Scientist: The target is shikimate kinase from Chloroflexota: MQTTMGKARNIILCGFMGTGKTTVGKLVAARLGWQFADTDQVIEARCGKPISAIFAEAGEAAFRQMERALCQEIAASWRGYVIATGGGMVLDATNRELLLRSGCLICLNLSAEHLARRLANKTDRPLLLNPPDGDLTAHIQRLLAARAEAYRAVPHQVDTTNLSPYAVSEAVLDIWRH

The starting minibinder is: MLTDDEYEDLKADQAIRLFRSLARRAREALRRGAPPEERREVFRRLRNSFRMLEMLPQAQAAYRELTREAARVRREGQ

Modelled complex:
Amino acid sequence: MQTTMGKARNIILCGFMGTGKTTVGKLVAARLGWQFADTDQVIEARCGKPISAIFAEAGEAAFRQMERALCQEIAASWRGYVIATGGGMVLDATNRELLLRSGCLICLNLSAEHLARRLANKTDRPLLLNPPDGDLTAHIQRLLAARAEAYRAVPHQVDTTNLSPYAVSEAVLDIWRH
Amino acid sequence: MLTDDEYEDLKADQAIRLFRSLARRAREALRRGAPPEERREVFRRLRNSFRMLEMLPQAQAAYRELTREAARVRREGQ
Repeated sequence: MQTTMGKARNIILCGFMGTGKTTVGKLVAARLGWQFADTDQVIEARCGKPISAIFAEAGEAAFRQMERALCQEIAASWRGYVIATGGGMVLDATNRELLLRSGCLICLNLSAEHLARRLANKTDRPLLLNPPDGDLTAHIQRLLAARAEAYRAVPHQVDTTNLSPYAVSEAVLDIWRH
Repeated sequence: MLTDDEYEDLKADQAIRLFRSLARRAREALRRGAPPEERREVFRRLRNSFRMLEMLPQAQAAYRELTREAARVRREGQ
């Protein structure tokens, strides 16, 4: 479904944690005069609890149903949004299809090395995320490999390596305009 | 308002802290011989919490150790 001007009615950003979806998404929304939403934040607000608590209490299947319901709502009625997706949302092929019908779906990429560097600089990062042998880059590479098929199915890709959030937002807008 | 990494960090930290808490509770429930219904509930929550973290090697090791211990306790009547 196209807008009056033939451009997608929403912009949807996905990608691994640390790729800047929230910052880039807020910049793009501000540039367009659009609303910004993060799908995990929407679900947390509606449930009144963190994602981790939803998983522990209701289980993964219940959370995935909430993600699916939100994708259906976005496809049915949202327009004028820049949307940052939660990390698991686009791993489901049906969710990807709903989002593709809802707007311009763009994956933000960053190398495992840069992701590791960005994550290693957090002072309150729990030890659990650092493997016993200390090679965070190799661990992130394994996580990215596990998600690669789903991310590669997204038609638009932006390599954010060594780009400012402003430069990434320009690339996103260029994709959306054309 | 949270920056690009602050919200992702918050989610990860919350998930890891909750898993660690549930793992401690599961270990204590086994050690003190908690009633079966209590053990089932804490392990249900532990499994659910683990599903959010299953690609992390330390979470996999902790979860496997606890499930193995739970199976041993069941065989021994505790």

All structures and binding outcomes here are computer predictions, not measurements.

Will Gln58Glu let the binder engage the target more strongly?

Colleague: No, about as strongly, the model predicts. In the loop after binder helix 2, Gln58 rests on the target's Leu128 and hydrogen-bonds to its Asn130 backbone. Glutamate keeps neither contact, though binder Asp4 gains a hydrogen bond to the target's Lys21 backbone, which may compensate. The starting design remains our template.

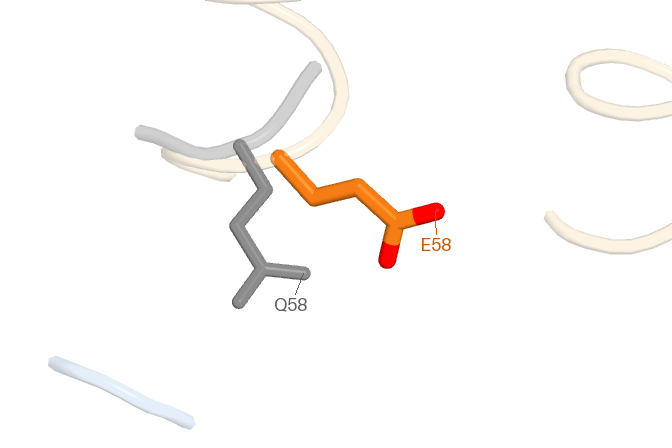
Gln58Glu, with the old side chain gray and the new one orange; target residues, blue in close-ups, are too distant to appear here. The close-ups each come from a single predicted structure, whose polar contacts are dashed; some don't hold up in repeat predictions, and the text doesn't count them.

Scientist: Is the Ala12Gly/Ala15Gly/Arg51Asn/Ala59Leu mutant a poorer binder than the template?

Colleague: Yes, a far poorer one, by prediction. Arg51, on helix 2, loses its salt bridge to the target's Glu60. The alanines have little or no target contact, but two glycines could loosen helix 1, so the blame may be shared.

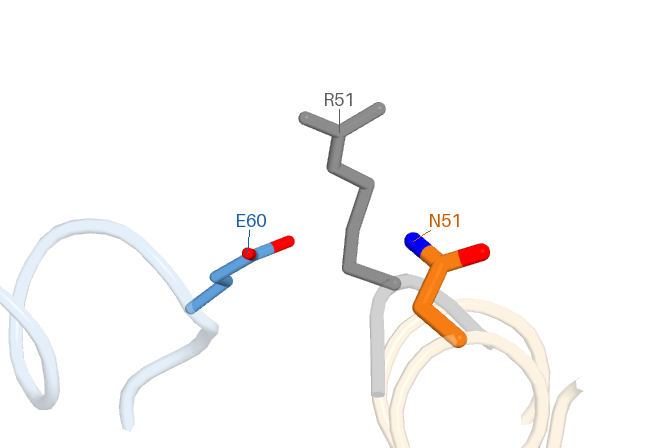
Arg51Asn beside the target's Glu60.

Scientist: True or false: Met52Phe would cost the binder some of its binding.

Colleague: False; it is predicted to gain binding, and becomes the template. Both side chains, on helix 2, sit against the target's Ile51, Ser52 and Phe55, but a rigid aromatic ring probably fills this largely hydrophobic patch better. The pose also shifts: binder Arg17 reaches the target's Leu127, binder Pro57 reaches its Phe16, and binder Met55 trades its Leu143 for its Phe55.

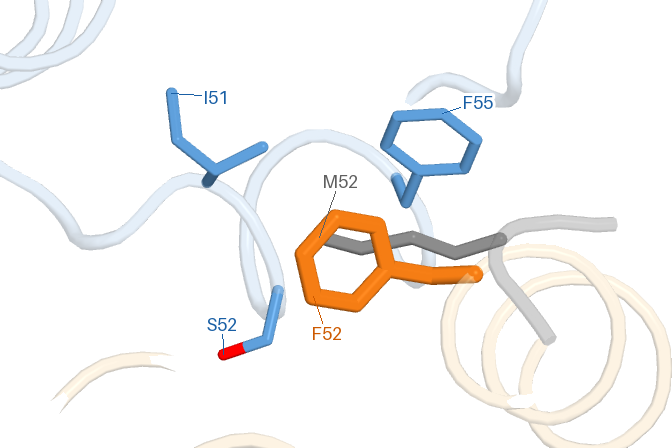
Met52Phe against the target's Ile51, Ser52 and Phe55.

Scientist: Will Glu8Lys/Arg17Met/Phe52Trp/Gln58Phe strengthen the binder's hold?

Colleague: No, the predicted hold is far weaker, and the model cannot place the binder reliably. In the template, Glu8 and Gln58 touch the target's Met17, and Arg17 its Leu127. Tryptophan might be too large for the Phe52 site, but no mutation is isolated.

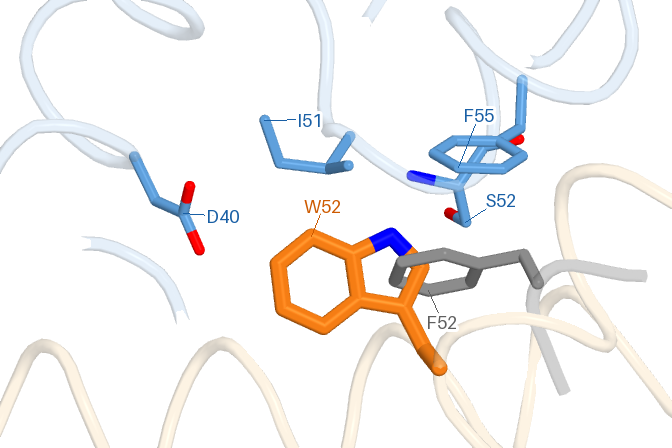
Phe52Trp overlaid on the earlier pose, near the target's Asp40, Ile51, Ser52 and Phe55.

Scientist: Does Glu8Val/Arg51Lys/Glu54Leu/Tyr63Trp make a poorer binder?

Colleague: Yes, poorer in the prediction. Val8, on helix 1, still touches the target's Met17, but Lys51 fails to keep the bridge to its Glu60, so positive charge alone seems insufficient. Leu54 and Trp63 make no lasting target contact, and binder Tyr7 loses its packing against the target's Asp40 and Glu44.

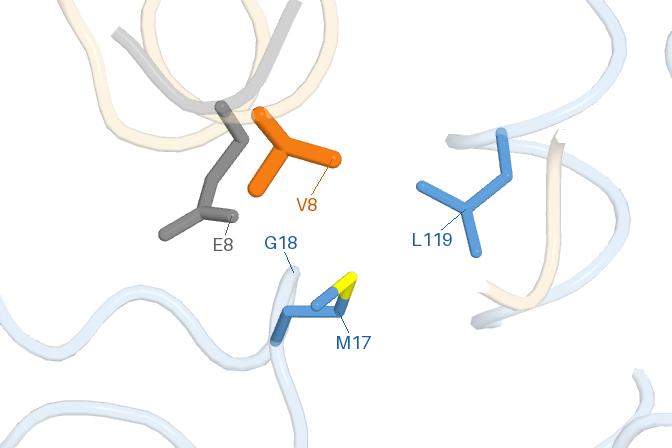
Glu8Val near the target's Met17, Gly18 and Leu119.

Scientist: True or false: Ala23Ile/Arg45Lys/Gln60His/Glu65Arg would cost some binding.

Colleague: False; predicted binding improves, and all four mutations enter the template. On helix 3, Gln60 touches only the target's His139, whereas histidine also lies against its Asp135 and Leu136. Lys45, on helix 2, settles onto the target's Ala56, Arg65 grazes its Leu127, and Ile23 makes no steady contact. The histidine ring's broader packing is a plausible cause, though it is never tested alone.

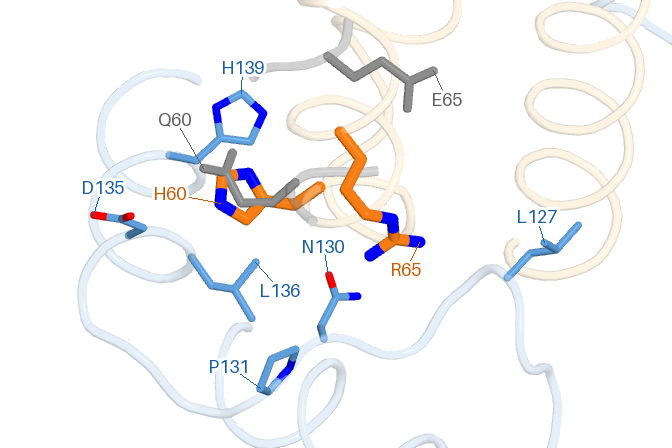
Gln60His/Glu65Arg near the target's Leu127, Asp135, Leu136 and His139.

Scientist: Will Asp4Gln/Glu8Met/Leu10Gln/Ala15Gln, all in helix 1, give stronger engagement?

Colleague: No, much weaker engagement is predicted. Asp4 hydrogen-bonds to the target's Thr22 and Gly20 backbone, while glutamine keeps only Thr22. This glycine-rich stretch normally holds phosphate, so it may suit a short carboxylate. Met8 and Gln15 add packing on the target's Gly18 and Ser52, respectively, but binder Tyr7 loses much of its grip.

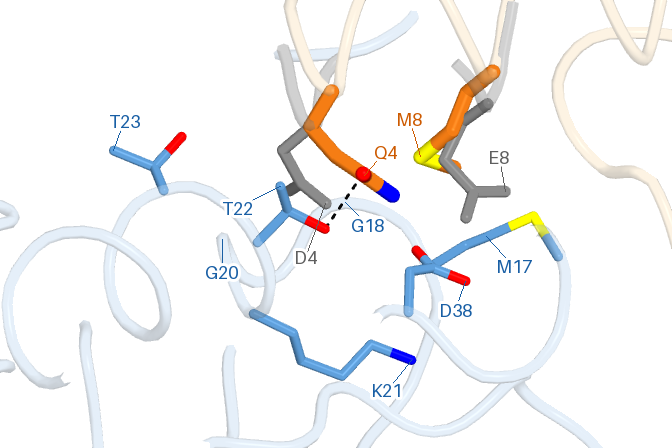
Asp4Gln/Glu8Met beside the target's Met17, Gly18, Gly20 and Thr22.

Scientist: Is the Pro57Phe mutant a poorer binder than the template?

Colleague: Yes, the model makes it far poorer. Pro57, in the loop after helix 2, nestles among the target's Phe16, Met17, Leu119, Ile140 and Leu143. Phenylalanine loses Leu119 and Ile140, and binder Asp9 and Arg17 come off the target's Leu128 and Leu127. The pocket apparently prefers a compact ring, and proline may also hold the loop in shape.

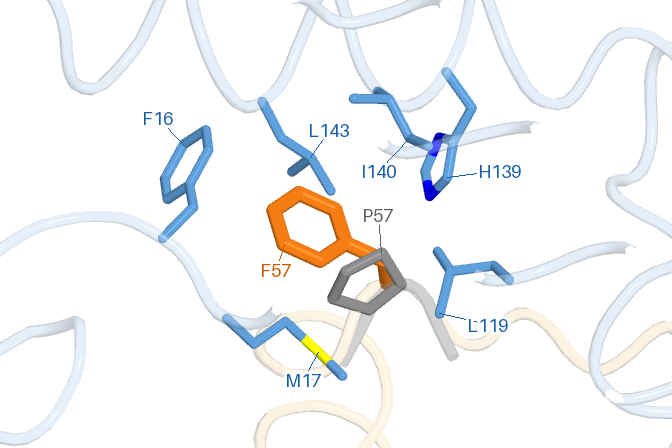
Pro57Phe among the target's Phe16, Met17, Leu119, Ile140 and Leu143.

Scientist: True or false: Gln58Asp would sacrifice some binding.

Colleague: True, the model predicts a loss. In this template, Gln58 lies against the target's Met17, and its backbone hydrogen-bonds to the target's Asn130. Aspartate gives up both and touches the target's Leu119 instead. Glutamate is tolerated in the starting design, so the trouble may be the shorter side chain or the changed pose rather than charge alone.

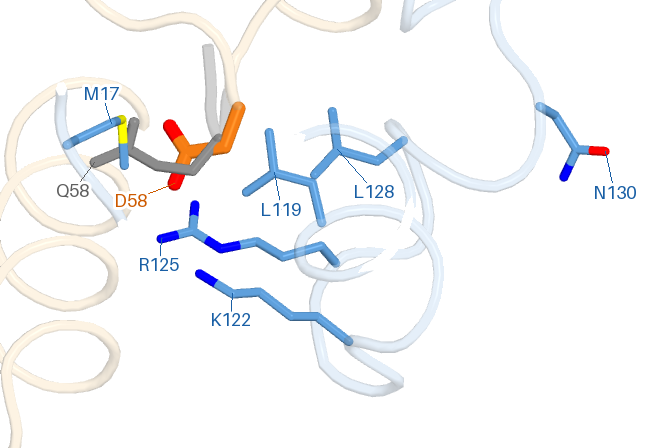
Gln58Asp near the target's Met17, Leu119 and Asn130.

Scientist: Will Glu6Tyr/Leu10Asp/Leu22Trp/Phe52Tyr let the binder engage more strongly?

Colleague: No, less strongly, as modelled. Tyr52 keeps phenylalanine's partners, and Asp10, on helix 1, even gains a salt bridge to the target's Arg125. Tyr6 and Trp22 only skim the surface. Binder Asp4 swaps its hydrogen bond from the target's Thr22 to Thr23, and Met1 and Tyr7 lose some packing. The added hydroxyl at 52 may be unwelcome, but the contacts give no clear answer.

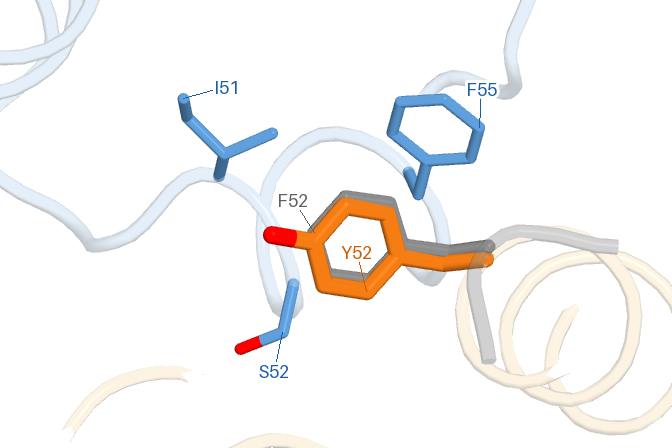
Phe52Tyr against the target's Ile51, Ser52 and Phe55.

Scientist: Is Glu8Asn/Asp9Arg/Leu18Glu/Ala59Met a poorer binder?

Colleague: Yes, much poorer by prediction. Asp9, on helix 1, forms a salt bridge with the target's Lys122 and sits against its Arg125 and Leu128. Arginine loses the bridge and scarcely reaches the target, plausibly repelled by those basic residues. Asn8 and Glu18 keep their predecessors' partners, and Met59 makes only glancing contact. The charge reversal is a likely contributor, though not an isolated one.

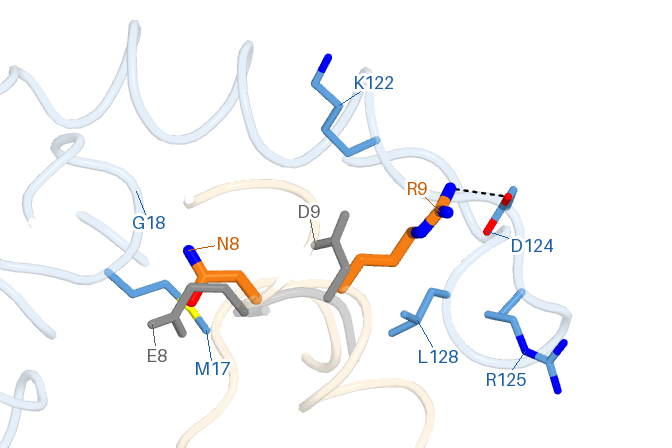
Asp9Arg/Glu8Asn near the target's Met17, Lys122, Asp124 and Arg125.

Scientist: True or false: Tyr7Arg/Glu8Asn/Leu18Val/Ala59Met would cost some binding.

Colleague: True, and the predicted loss is large. Tyr7, on helix 1, lies across the target's Asp40, Gln41 and Glu44, hydrogen-bonding to the Gln41 backbone and to Glu44. Arginine might seem suited to that acidic patch, yet it abandons those contacts and ends up near the target's positively charged Lys26. Val18 also loses the target's Ser52, while Met59 gains packing on its Leu128. Losing the tyrosine probably matters, although the other mutations may too.

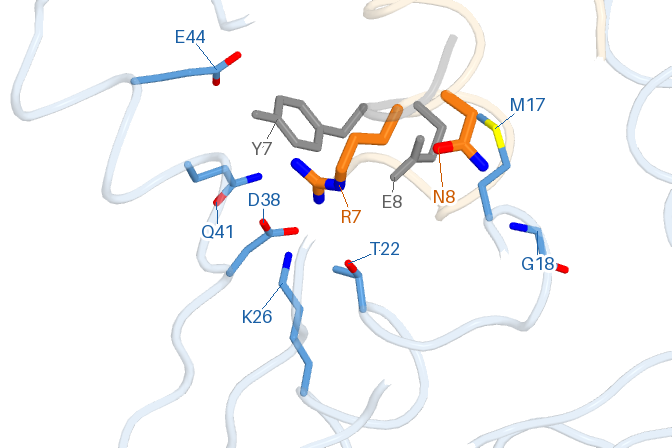
Tyr7Arg/Glu8Asn near the target's Met17, Lys26, Gln41 and Glu44.

Scientist: Will Arg17Asn/Arg20Phe/Arg44Lys/Phe52Asn give the binder a stronger hold?

Colleague: No, a far weaker one is predicted, with no trustworthy placement on the target. In the template, Arg17 leans on the target's Leu127, Arg20 grazes it, and Arg44 hydrogen-bonds to the target's Glu57 backbone. Small, polar asparagine seems a poor substitute for Phe52 on its hydrophobic patch, but any of these mutations could contribute.

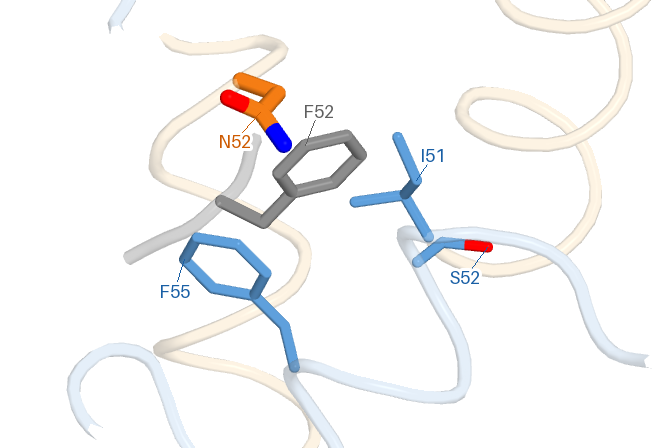
Phe52Asn overlaid on the earlier pose, beside the target's Ile51, Ser52 and Phe55.

Scientist: Is the Leu2Ile/Glu8Asp/Ile16Met/Arg51Gln mutant poorer than the template?

Colleague: Yes, it is a poorer predicted binder. Asp8 adds a hydrogen bond to the target's Gly18 backbone, and Met16 stays on its Leu127. However, Ile2, near the binder's N-terminus, loses a backbone hydrogen bond to the target's Lys26, and Gln51 loses the bridge to its Glu60. Every replacement of Arg51 so far breaks that bridge and accompanies a predicted loss, though always alongside other mutations.

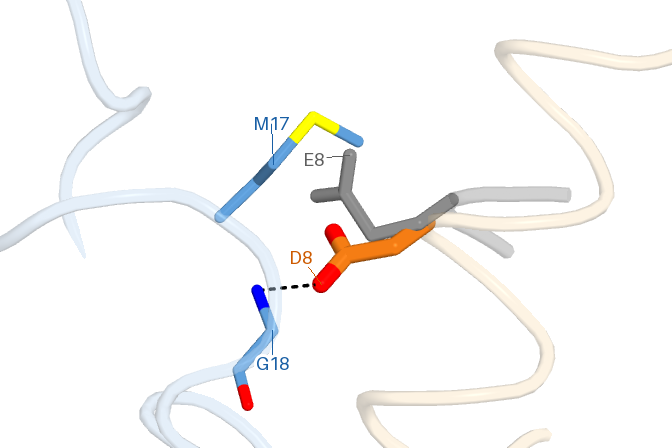
Glu8Asp beside the target's Met17 and Gly18.

Scientist: True or false: Arg64Lys would cost the binder some of its binding.

Colleague: False; predicted binding is retained, and the template stays as it is. Arg64, on helix 3, both packs against the target's Asp135 and forms a salt bridge with it. Lysine loses the packing but keeps the bridge, which suggests that charge is what counts here.

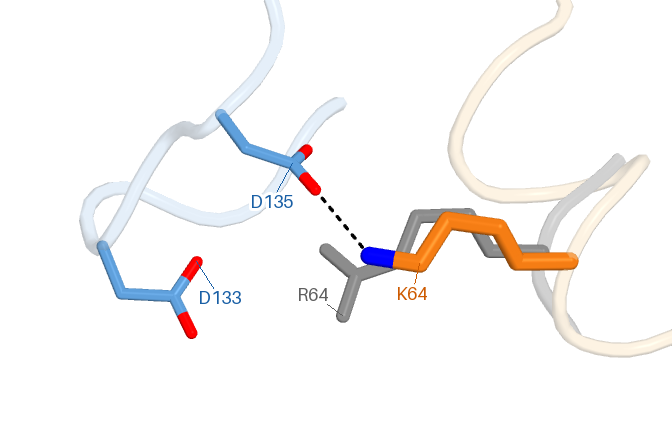
Arg64Lys near the target's Asp133 and Asp135.

Scientist: Which design comes out best overall?

Colleague: The one carrying Ala23Ile/Arg45Lys/Met52Phe/Gln60His/Glu65Arg. It has a confidently modelled interface and is predicted to bind far better than the starting design.

Its sequence is: MLTDDEYEDLKADQAIRLFRSLIRRAREALRRGAPPEERREVFRKLRNSFRFLEMLPQAHAAYRRLTREAARVRREGQ

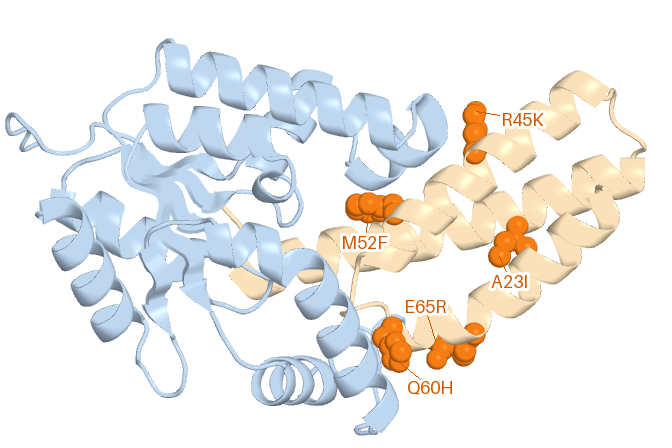
The final complex, with the target pale blue, the binder pale orange and the mutated side chains as orange spheres.

Scientist: What does this target want from a binder?

Colleague: The predictions favor well-fitted hydrophobic side chains at two sites: binder Phe52 on the target's Ile51 and Phe55, and compact Pro57 in the pocket formed by its Phe16, Met17, Leu119, Ile140 and Leu143. Single mutations support both. They also favor glutamine over aspartate at binder position 58, and accept either arginine or lysine at 64, opposite the target's Asp135.

Evidence from combined mutations is less certain. On helix 1, it favors a short acid at 4 for the target's Gly20 and Thr22, tyrosine at 7 for its Gln41 and Glu44, and an acid at 9 for its Lys122. Further along, it favors arginine at 51 for the target's Glu60, and histidine at 60 against its Asp135, Leu136 and His139.

The predictions argue against bulk at binder position 57 and, more tentatively, against tryptophan or polar groups at 52, positive charge at 7 or 9, and glycines within helix 1. They also warn against counting on a new salt bridge or hydrogen bond when established contacts are lost along the way.